Side-chain swaps in an antibody Fv modelled against a Staphylococcus restriction endonuclease

The surface covered by the antibody consisted of two helical stretches and the loops leading into them, on a restriction endonuclease from Staphylococcus, possibly a single domain of the enzyme. All structures and binding outcomes described here came from computation, and none was measured.

Target sequence: MKNENKKIVVQAKRSSSKIGIKAVQEIYTAQRFYGADEAWIVTNSFYTKSAVELGKACSIIMKDRNTLSKWIISINPDFSNNEKCPRCNHELVVRTSKNGQFLGCSNYPNCKYTRNI

Starting Fv: VH: EVQLQESGPSLVKPSQTLSLTCSVTGDSVDDDNSSWIRKFPGNKLEYMGYINYDGIIHYHPSLKSRISITRDTSKNQYYLQLNSVTTEDTATYYCARGIFEYWGQGTSVTVSS VL: DIVLTQSPATLSVTPGDSVSLSCRASQSVFVMFHWYQQKSHESPRLLIKYMSQLHSGIPSRFSGSGSGTDFTLSINSVETEDFGMYFCQQFWSLPYTFGGGTKLEIK

Predicted starting complex, target first:
Amino acid sequence: MKNENKKIVVQAKRSSSKIGIKAVQEIYTAQRFYGADEAWIVTNSFYTKSAVELGKACSIIMKDRNTLSKWIISINPDFSNNEKCPRCNHELVVRTSKNGQFLGCSNYPNCKYTRNI
Amino acid sequence: EVQLQESGPSLVKPSQTLSLTCSVTGDSVDDDNSSWIRKFPGNKLEYMGYINYDGIIHYHPSLKSRISITRDTSKNQYYLQLNSVTTEDTATYYCARGIFEYWGQGTSVTVSS
Amino acid sequence: DIVLTQSPATLSVTPGDSVSLSCRASQSVFVMFHWYQQKSHESPRLLIKYMSQLHSGIPSRFSGSGSGTDFTLSINSVETEDFGMYFCQQFWSLPYTFGGGTKLEIK
């Protein structure tokens, strides 16, 4: 059985207002540009109704304030990685590929740094 | 249930400004895009522009010199101004929300001397 | 601007017939594509969203398919209430655009 590395593109949005369809279109474009197997949006905010519907239609994984908190706790309740991206000094976050987890820059897609755990 | 209702004049003279109001219920103008669309005689639909949930605007390039879309979040309304109208602006005008899931019933506007 | 070309312009059918309406985009719009019905003196009604998903409350005789540039709306066994105008619409690229419409009329 072949285990192929799964490429995941992630867009992180920190915003005081809702996230709309433009963000969904941006990550959809990034997924195609990089040939990624999965596309994610992660935000400390919430999505418009149209963005949620479009994301589902495009098979985009979308995490808002509530689901992000639950996901972080479920994967690593004691995780305290404060490591910074060496390129842009934003935090590194845990992401998943077919071959396991890796660290990616939280400022993606503005910063595309990744590193093996 | 989301409902949209257009209001404004049915007759406007050439060179004047067309002003329309969309009243929104069952949703907030802050929650998604708020758009204007028109249908010409002969059944051609034209997207005119939107104001998004953040107040950011997009206008159709053919209209951007004379169109203005604004909103009043306290009244849950948004507005169309179309300056310097001609008889070619005679159409039924619709408001629509999001990616056009919800439409008003439309208001017919005739531009005539 | 992305041009959407609908064909045929008019389709005359008898209730009970099955029909297909075509819409072609001048460039790929992926699944960022909707179908609308508009009957006389009514506002447009969303039928098919995101190329192929049936909108809530729309009868299952309606379906949509496509390839990013070529889209088809199918009506299986047309009913008398289905006569009217049908428009396609893309929302991939601003400005958003509509097709010229297909009139479905009784033969």

Numbering runs sequentially along each chain rather than by an antibody scheme. Binder residues are marked VH or VL, and unmarked residues belong to the target. Each variant was built on, and compared with, the best design so far.

The first variant was VH Asp27Tyr + VH Asp32Thr + VL Tyr50Val. VH Asp27 had grazed Lys49, VH Asp32 had hydrogen-bonded to Ser50 and its backbone, and VL Tyr50 had lain across Glu53, Leu54 and Ala57, hydrogen-bonding to Glu53. Incorporating these swaps was predicted to reduce affinity sharply. No reliable complex emerged. Two well-connected residues had changed together, so the loss could not be assigned to one swap.

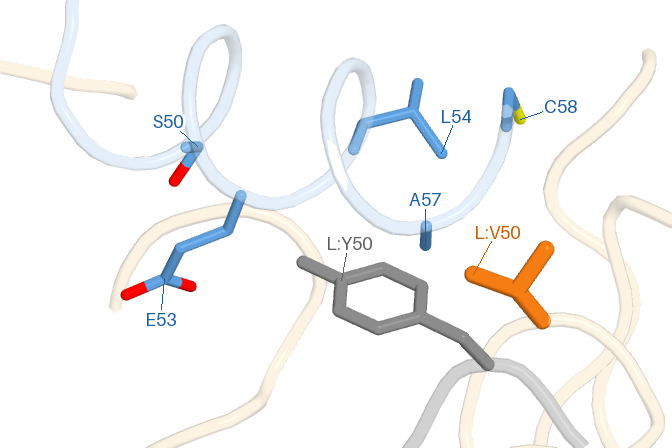
VL Tyr50Val near Glu53, Leu54 and Ala57, with the old side chain gray, the new one orange and target residues blue. These views use one predicted model apiece and draw its polar contacts as dashes; a bond that most other predictions lack is treated as absent in the text.

In VH Asp31Ser + VH Tyr53Glu + VL Tyr96Val, VH Asp31 gave up a salt bridge with Lys18. VH Tyr53 had rested against Lys18, Gly20 and Thr48 and hydrogen-bonded to the Gly20 backbone, while VL Tyr96 had only brushed Ile21. The set likely made the Fv a much looser binder. It could not be placed with confidence, perhaps because two holds on the Lys18 loop were disturbed at once.

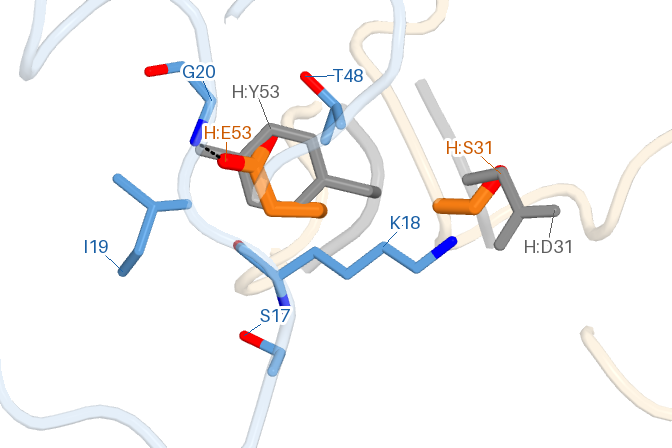
VH Tyr53Glu and VH Asp31Ser beside Lys18, Gly20 and Thr48.

VL Met32Phe + VL Gln53Thr replaced a methionine lying against Tyr28 and Leu54 and a glutamine that just reached Ala57. The pair was computed to be binding-neutral. VL Phe32 kept both contacts and added Gln25, VL Thr53 made no lasting contact, and VL Phe30 and VL Trp92 picked up Thr29. The patch apparently had room for a ring, although the extra contacts brought no clear benefit.

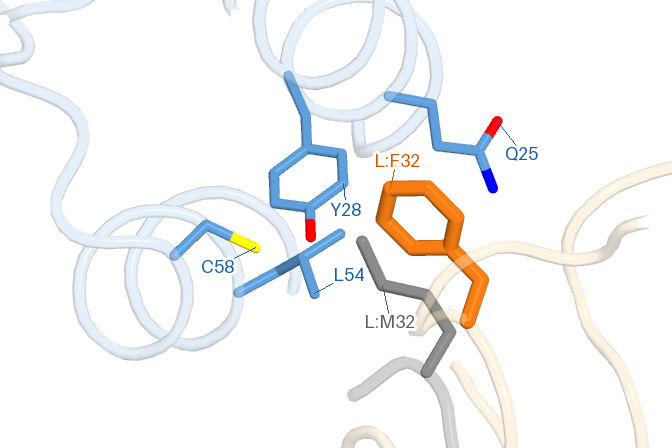
VL Met32Phe among Gln25, Tyr28, Leu54 and Cys58.

VH Asp32Gly + VL Val31Tyr + VL Met32Leu altered the residues that had bonded to Ser50, skimmed Cys58, and covered Tyr28 and Leu54, respectively. In the model, this variant looked like a far worse binder than the starting design, and it had no dependable docking position. Glycine cannot supply side-chain hydrogen bonds to Ser50, but crowding by the new tyrosine was also possible.

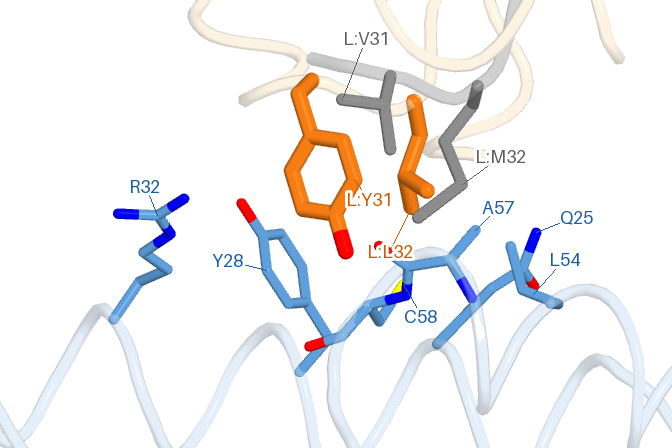
VL Met32Leu and VL Val31Tyr facing Tyr28, Leu54, Ala57 and Cys58.

Next came VH Asp54Glu + VH His58Asn + VH Ile99Asp. VH Asp54 had hydrogen-bonded to Ser17, VH His58 had no regular partner, and VH Ile99 had touched Ile21 and Ser50. With these swaps, the complex was expected to hold about as before. VH Glu54 kept the Ser17 bond, while VH Asp99 retained only Ser50. A backbone hydrogen bond to Gln25 passed from VL Phe91 to VL Trp92, and VL contacts with Tyr28 and Leu54 thinned. The large hydrophobic side chain at VH 99 seemed dispensable.

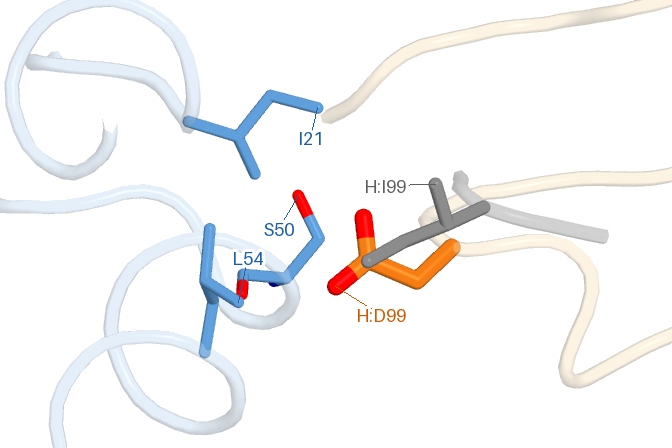
VH Ile99Asp near Ile21, Ser50 and Leu54.

VH Tyr53Gln removed only the ring that had met Lys18, Gly20 and Thr48. Incorporating it was predicted to boost affinity, and the swap was carried forward. The glutamine still lay against Lys18 and Thr48, but hydrogen-bonded to the backbone of Lys18 instead of Gly20. A slim, flexible, neutral amide probably fitted the exposed loop backbone better than a rigid ring did.

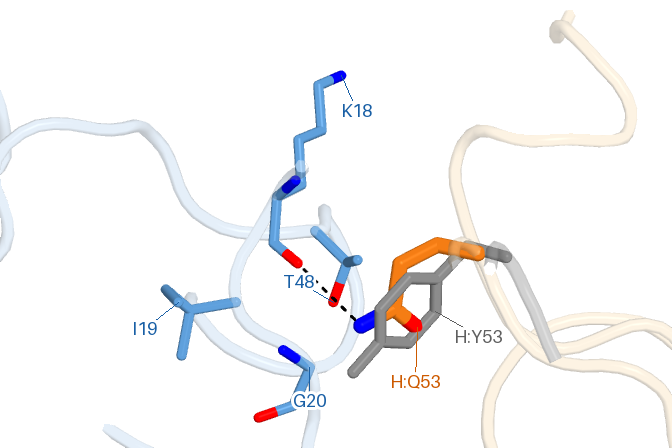
VH Tyr53Gln beside Lys18, Ile19, Gly20 and Thr48.

VH Asp32Tyr replaced the aspartate that sat against Thr48 and bonded twice to Ser50. It likely made the Fv a far looser binder than the best design so far. No credible complex was obtained. Ser50 lies near the start of a helix, where a small carboxylate can accept hydrogen bonds from both backbone and hydroxyl, an arrangement that a bulky ring presumably could not reproduce.

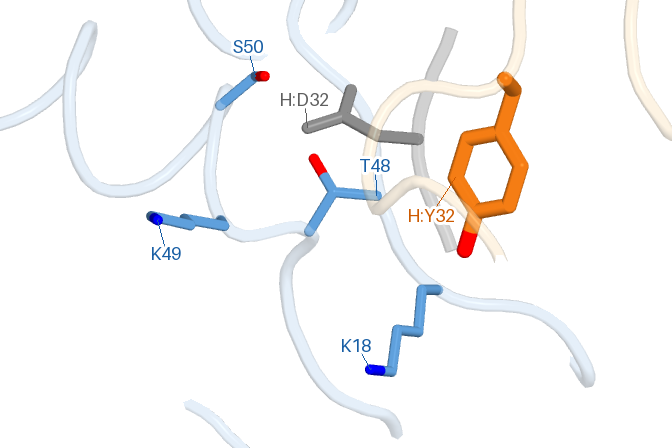
VH Asp32Tyr near Thr48, Lys49 and Ser50.

VH Gly26Tyr + VL Phe30Asp changed a glycine with no consistent target contact and a phenylalanine leaning on Tyr28 and Arg32. The pair was predicted to be neutral for binding. VH Tyr26 found no partner, whereas VL Asp30 formed a hydrogen bond with Tyr28 and a salt bridge with Arg32. Nearby, VL Met32 and VL Tyr96 gained Gln25, and VL Met32 lost Cys58. The polar contacts may simply have stood in for the ring.

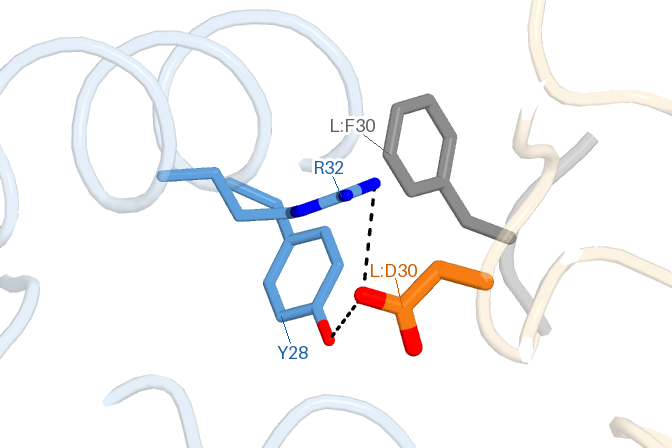
VL Phe30Asp facing Tyr28 and Arg32.

In VL Val31Leu + VL Met32Phe + VL Gln53Arg, the valine had glanced off Tyr28 and Cys58, the methionine had covered Tyr28, Leu54 and Cys58, and the glutamine had grazed Ala57. As modelled, this variant looked like a better binder than the best design so far, and all three swaps were kept. VL Leu31 settled against Ala57 and Cys58, VL Phe32 added Gln25, and VL Arg53 had no stable partner. The backbone bond to Gln25 moved from VL Phe91 to VL Trp92. Fuller coverage of the hydrophobic patch was a plausible cause, though no swap was isolated, and VL Met32Phe had earlier been part of a neutral pair.

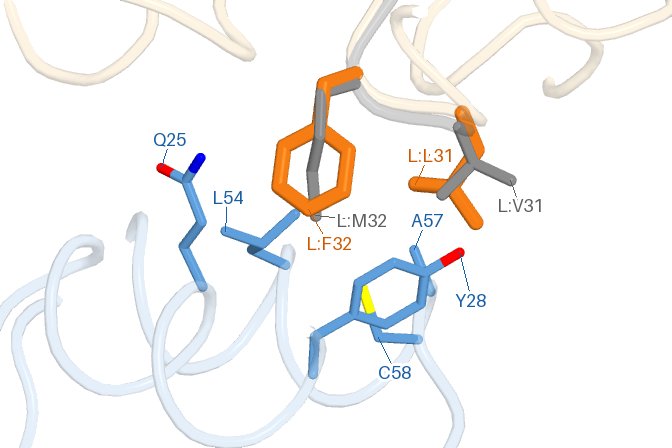
VL Met32Phe and VL Val31Leu against Gln25, Tyr28, Leu54, Ala57 and Cys58.

VL Phe30Asp was then made alone, again removing the ring from Tyr28 and Arg32. The modelled complex stayed about as stable as before. The aspartate made the same hydrogen bond and salt bridge, and VL Trp92 lost its packing against Gln25. Exposed charges pay to shed water, which may have cancelled the value of the new bonds.

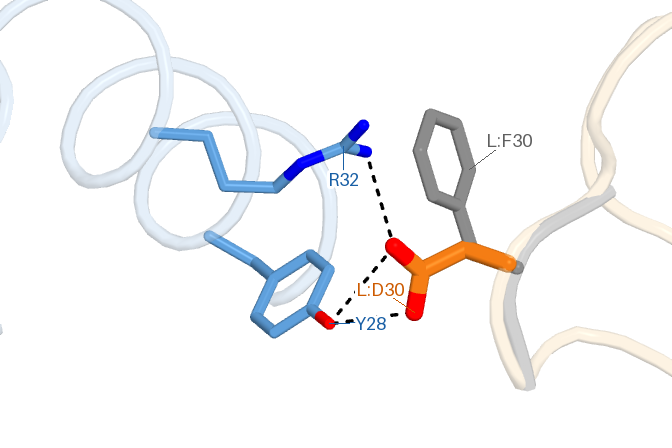
VL Phe30Asp beside Tyr28 and Arg32.

VL Phe91Ser + VL Trp92Asp removed two aromatics, the first in contact with Leu54, the second with Tyr28 and Gln25, to which its backbone also bonded. Incorporating the pair was expected to reduce affinity greatly. VL Ser91 scarcely reached Gln25, and VL Asp92 kept only the backbone bond. VL Phe30 lost Tyr28 and VH Ile99 lost Ser50, although VL Arg53 met Lys56. Stripping nonpolar cover from Leu54 and Tyr28 was the likely cost.

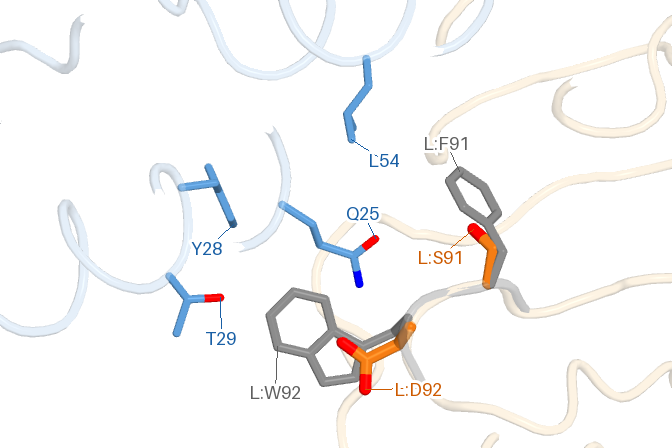
VL Trp92Asp and VL Phe91Ser near Gln25, Tyr28, Thr29 and Leu54.

VL Trp92Ser took away only the tryptophan at Gln25 and Tyr28. It likely left binding neither tighter nor looser. The serine made slight contact with Gln25, but VL Phe91 resumed the backbone bond, VL Leu31 reached Tyr28 and VL Phe30 reached Thr29. Neighbors apparently compensated, suggesting that the preceding loss came from removing VL Phe91, from introducing the aspartate, or from the combination.

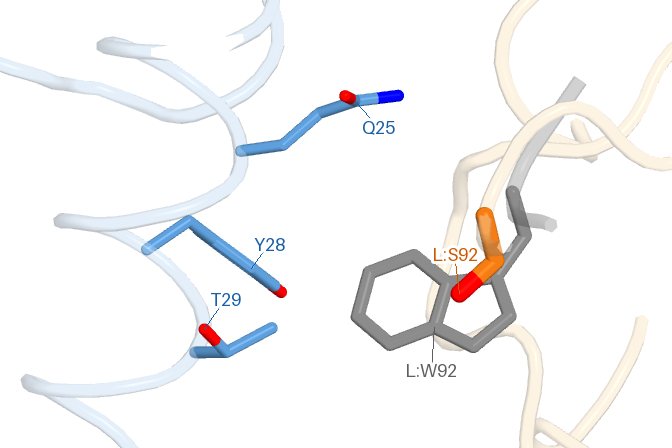
VL Trp92Ser near Gln25, Tyr28 and Thr29.

VH Asp54Glu + VH Ile99Thr revisited the hydrogen bond to Ser17 and the contacts with Ile21 and Ser50. The pair was a predicted gain for binding and was carried forward. VH Glu54 touched Ser17 without hydrogen-bonding, and VH Thr99 touched only Ile21. These sparser contacts did not explain the gain, and neither swap was tested alone.

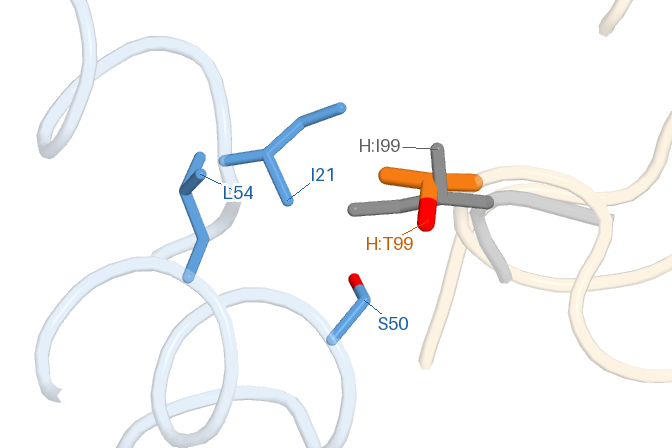
VH Ile99Thr near Ile21, Ser50 and Leu54.

In VH Asp32Phe + VL Phe30Leu + VL Tyr50Asn, the old residues had engaged, in turn, Thr48 and Ser50; Tyr28 and Arg32; and Glu53, Leu54 and Ala57. By computation, the variant looked like a much worse binder than the best design so far. VL Leu30 preserved its contacts, but VH Phe32 hardly met Ser50 and VL Asn50 kept only Ala57. VL Leu31 also lost Ala57, and VL Trp92 lost Tyr28. The missing Ser50 bonds and reduced helix coverage could both have contributed.

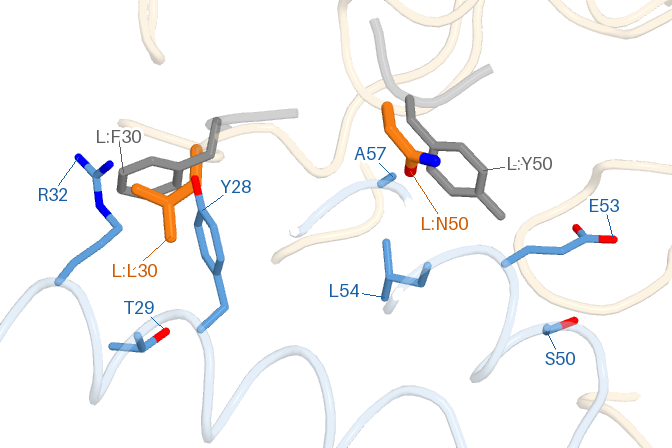
VL Tyr50Asn and VL Phe30Leu near Tyr28, Arg32, Glu53, Leu54 and Ala57.

VH Gln53Asp shortened the side chain that had bonded to the Lys18 backbone and touched Lys18 and Thr48. Owing to this swap, the predicted complex weakened severely. Only the Thr48 contact survived. Despite the nearby lysine, no salt bridge formed, and aspartate probably failed through its shorter reach and inability to donate a hydrogen bond.

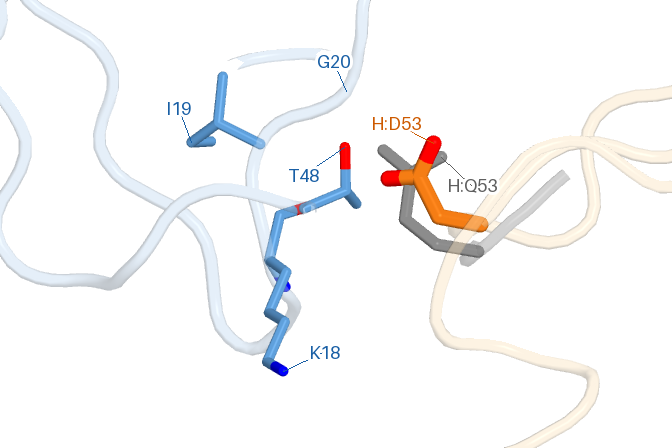
VH Gln53Asp beside Lys18, Gly20 and Thr48.

VL Tyr50Lys replaced the ring spanning Glu53, Leu54 and Ala57. Incorporating it was predicted to reduce affinity. The lysine kept all three contacts and added a salt bridge with Glu53, but that may not have repaid the cost of placing a charge beside nonpolar residues and next to VL Lys49.

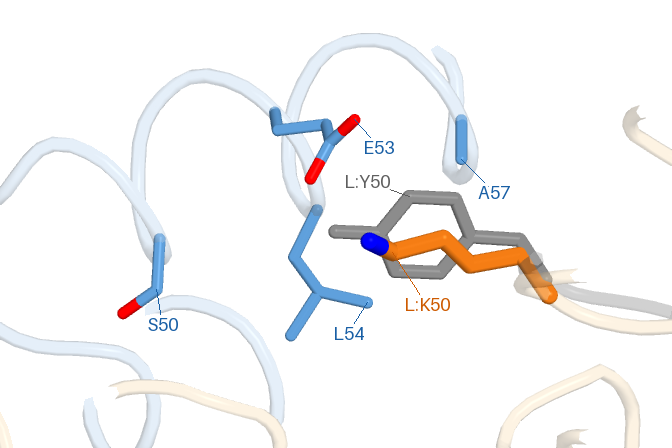
VL Tyr50Lys against Glu53, Leu54 and Ala57.

VL Tyr50Met changed the same ring over the same three residues. It likely made the Fv neither a tighter nor a looser binder. Methionine retained all three contacts, suggesting that a long, uncharged side chain sufficed without being aromatic.

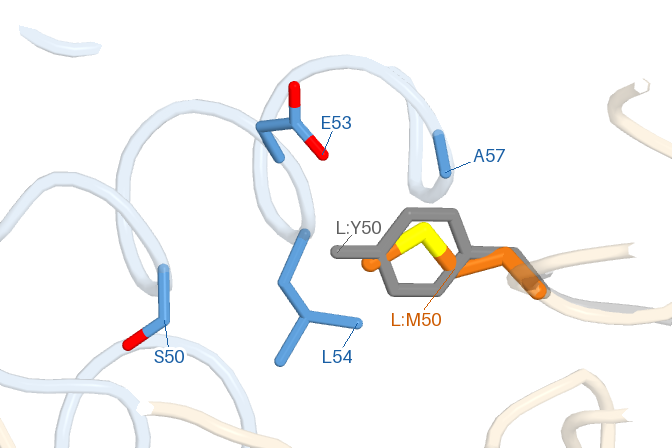
VL Tyr50Met against Glu53, Leu54 and Ala57.

VL Phe30Asp was tried on the updated design, where the ring still met Tyr28 and Arg32. It was again computed to be binding-neutral. The Tyr28 hydrogen bond and Arg32 salt bridge reappeared, consistent with an even trade between polar and aromatic contacts.

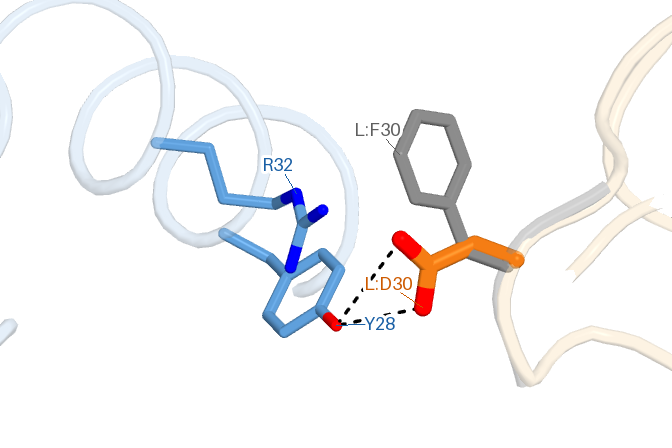
VL Phe30Asp next to Tyr28 and Arg32.

The best design overall carried VH Tyr53Gln + VH Asp54Glu + VH Ile99Thr + VL Val31Leu + VL Met32Phe + VL Gln53Arg. Its modelled interface was confident, and it was predicted to bind far better than the starting Fv.

Final Fv: VH: EVQLQESGPSLVKPSQTLSLTCSVTGDSVDDDNSSWIRKFPGNKLEYMGYINQEGIIHYHPSLKSRISITRDTSKNQYYLQLNSVTTEDTATYYCARGTFEYWGQGTSVTVSS VL: DIVLTQSPATLSVTPGDSVSLSCRASQSVFLFFHWYQQKSHESPRLLIKYMSRLHSGIPSRFSGSGSGTDFTLSINSVETEDFGMYFCQQFWSLPYTFGGGTKLEIK

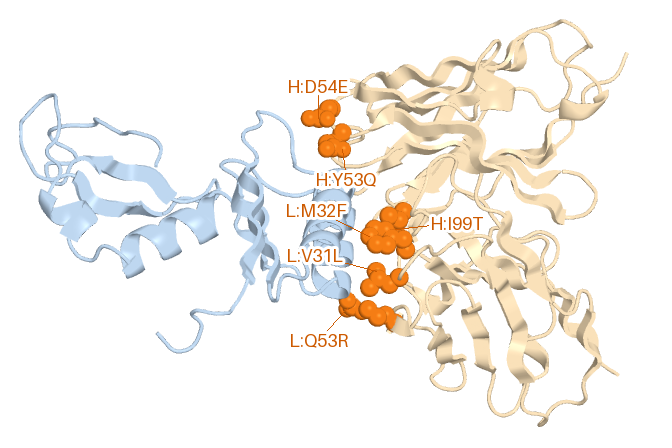
The whole final complex, with the target pale blue, the binder pale orange and side chains that differ from the start as orange spheres.

The predictions favored precise polar contacts from VH: aspartate at VH 32 for Ser50, and glutamine at VH 53 for the Lys18 backbone, alongside the retained salt bridge from VH Asp31 to Lys18. From VL they favored hydrophobic cover over Tyr28, Leu54, Ala57 and Cys58, supplied by Leu at VL 31, Phe at VL 32 and VL 91, and Tyr or Met at VL 50. Glu at VH 54 and Thr at VH 99 were favored as a pair, while VL 30 accepted Phe or Asp and VL 92 accepted Trp or Ser. The predictions argued against replacing VH Asp32, placing an acid at VH 53, putting lysine or possibly a short side chain at VL 50, and removing both aromatics at VL 91 and VL 92. An added salt bridge did not by itself improve predicted binding.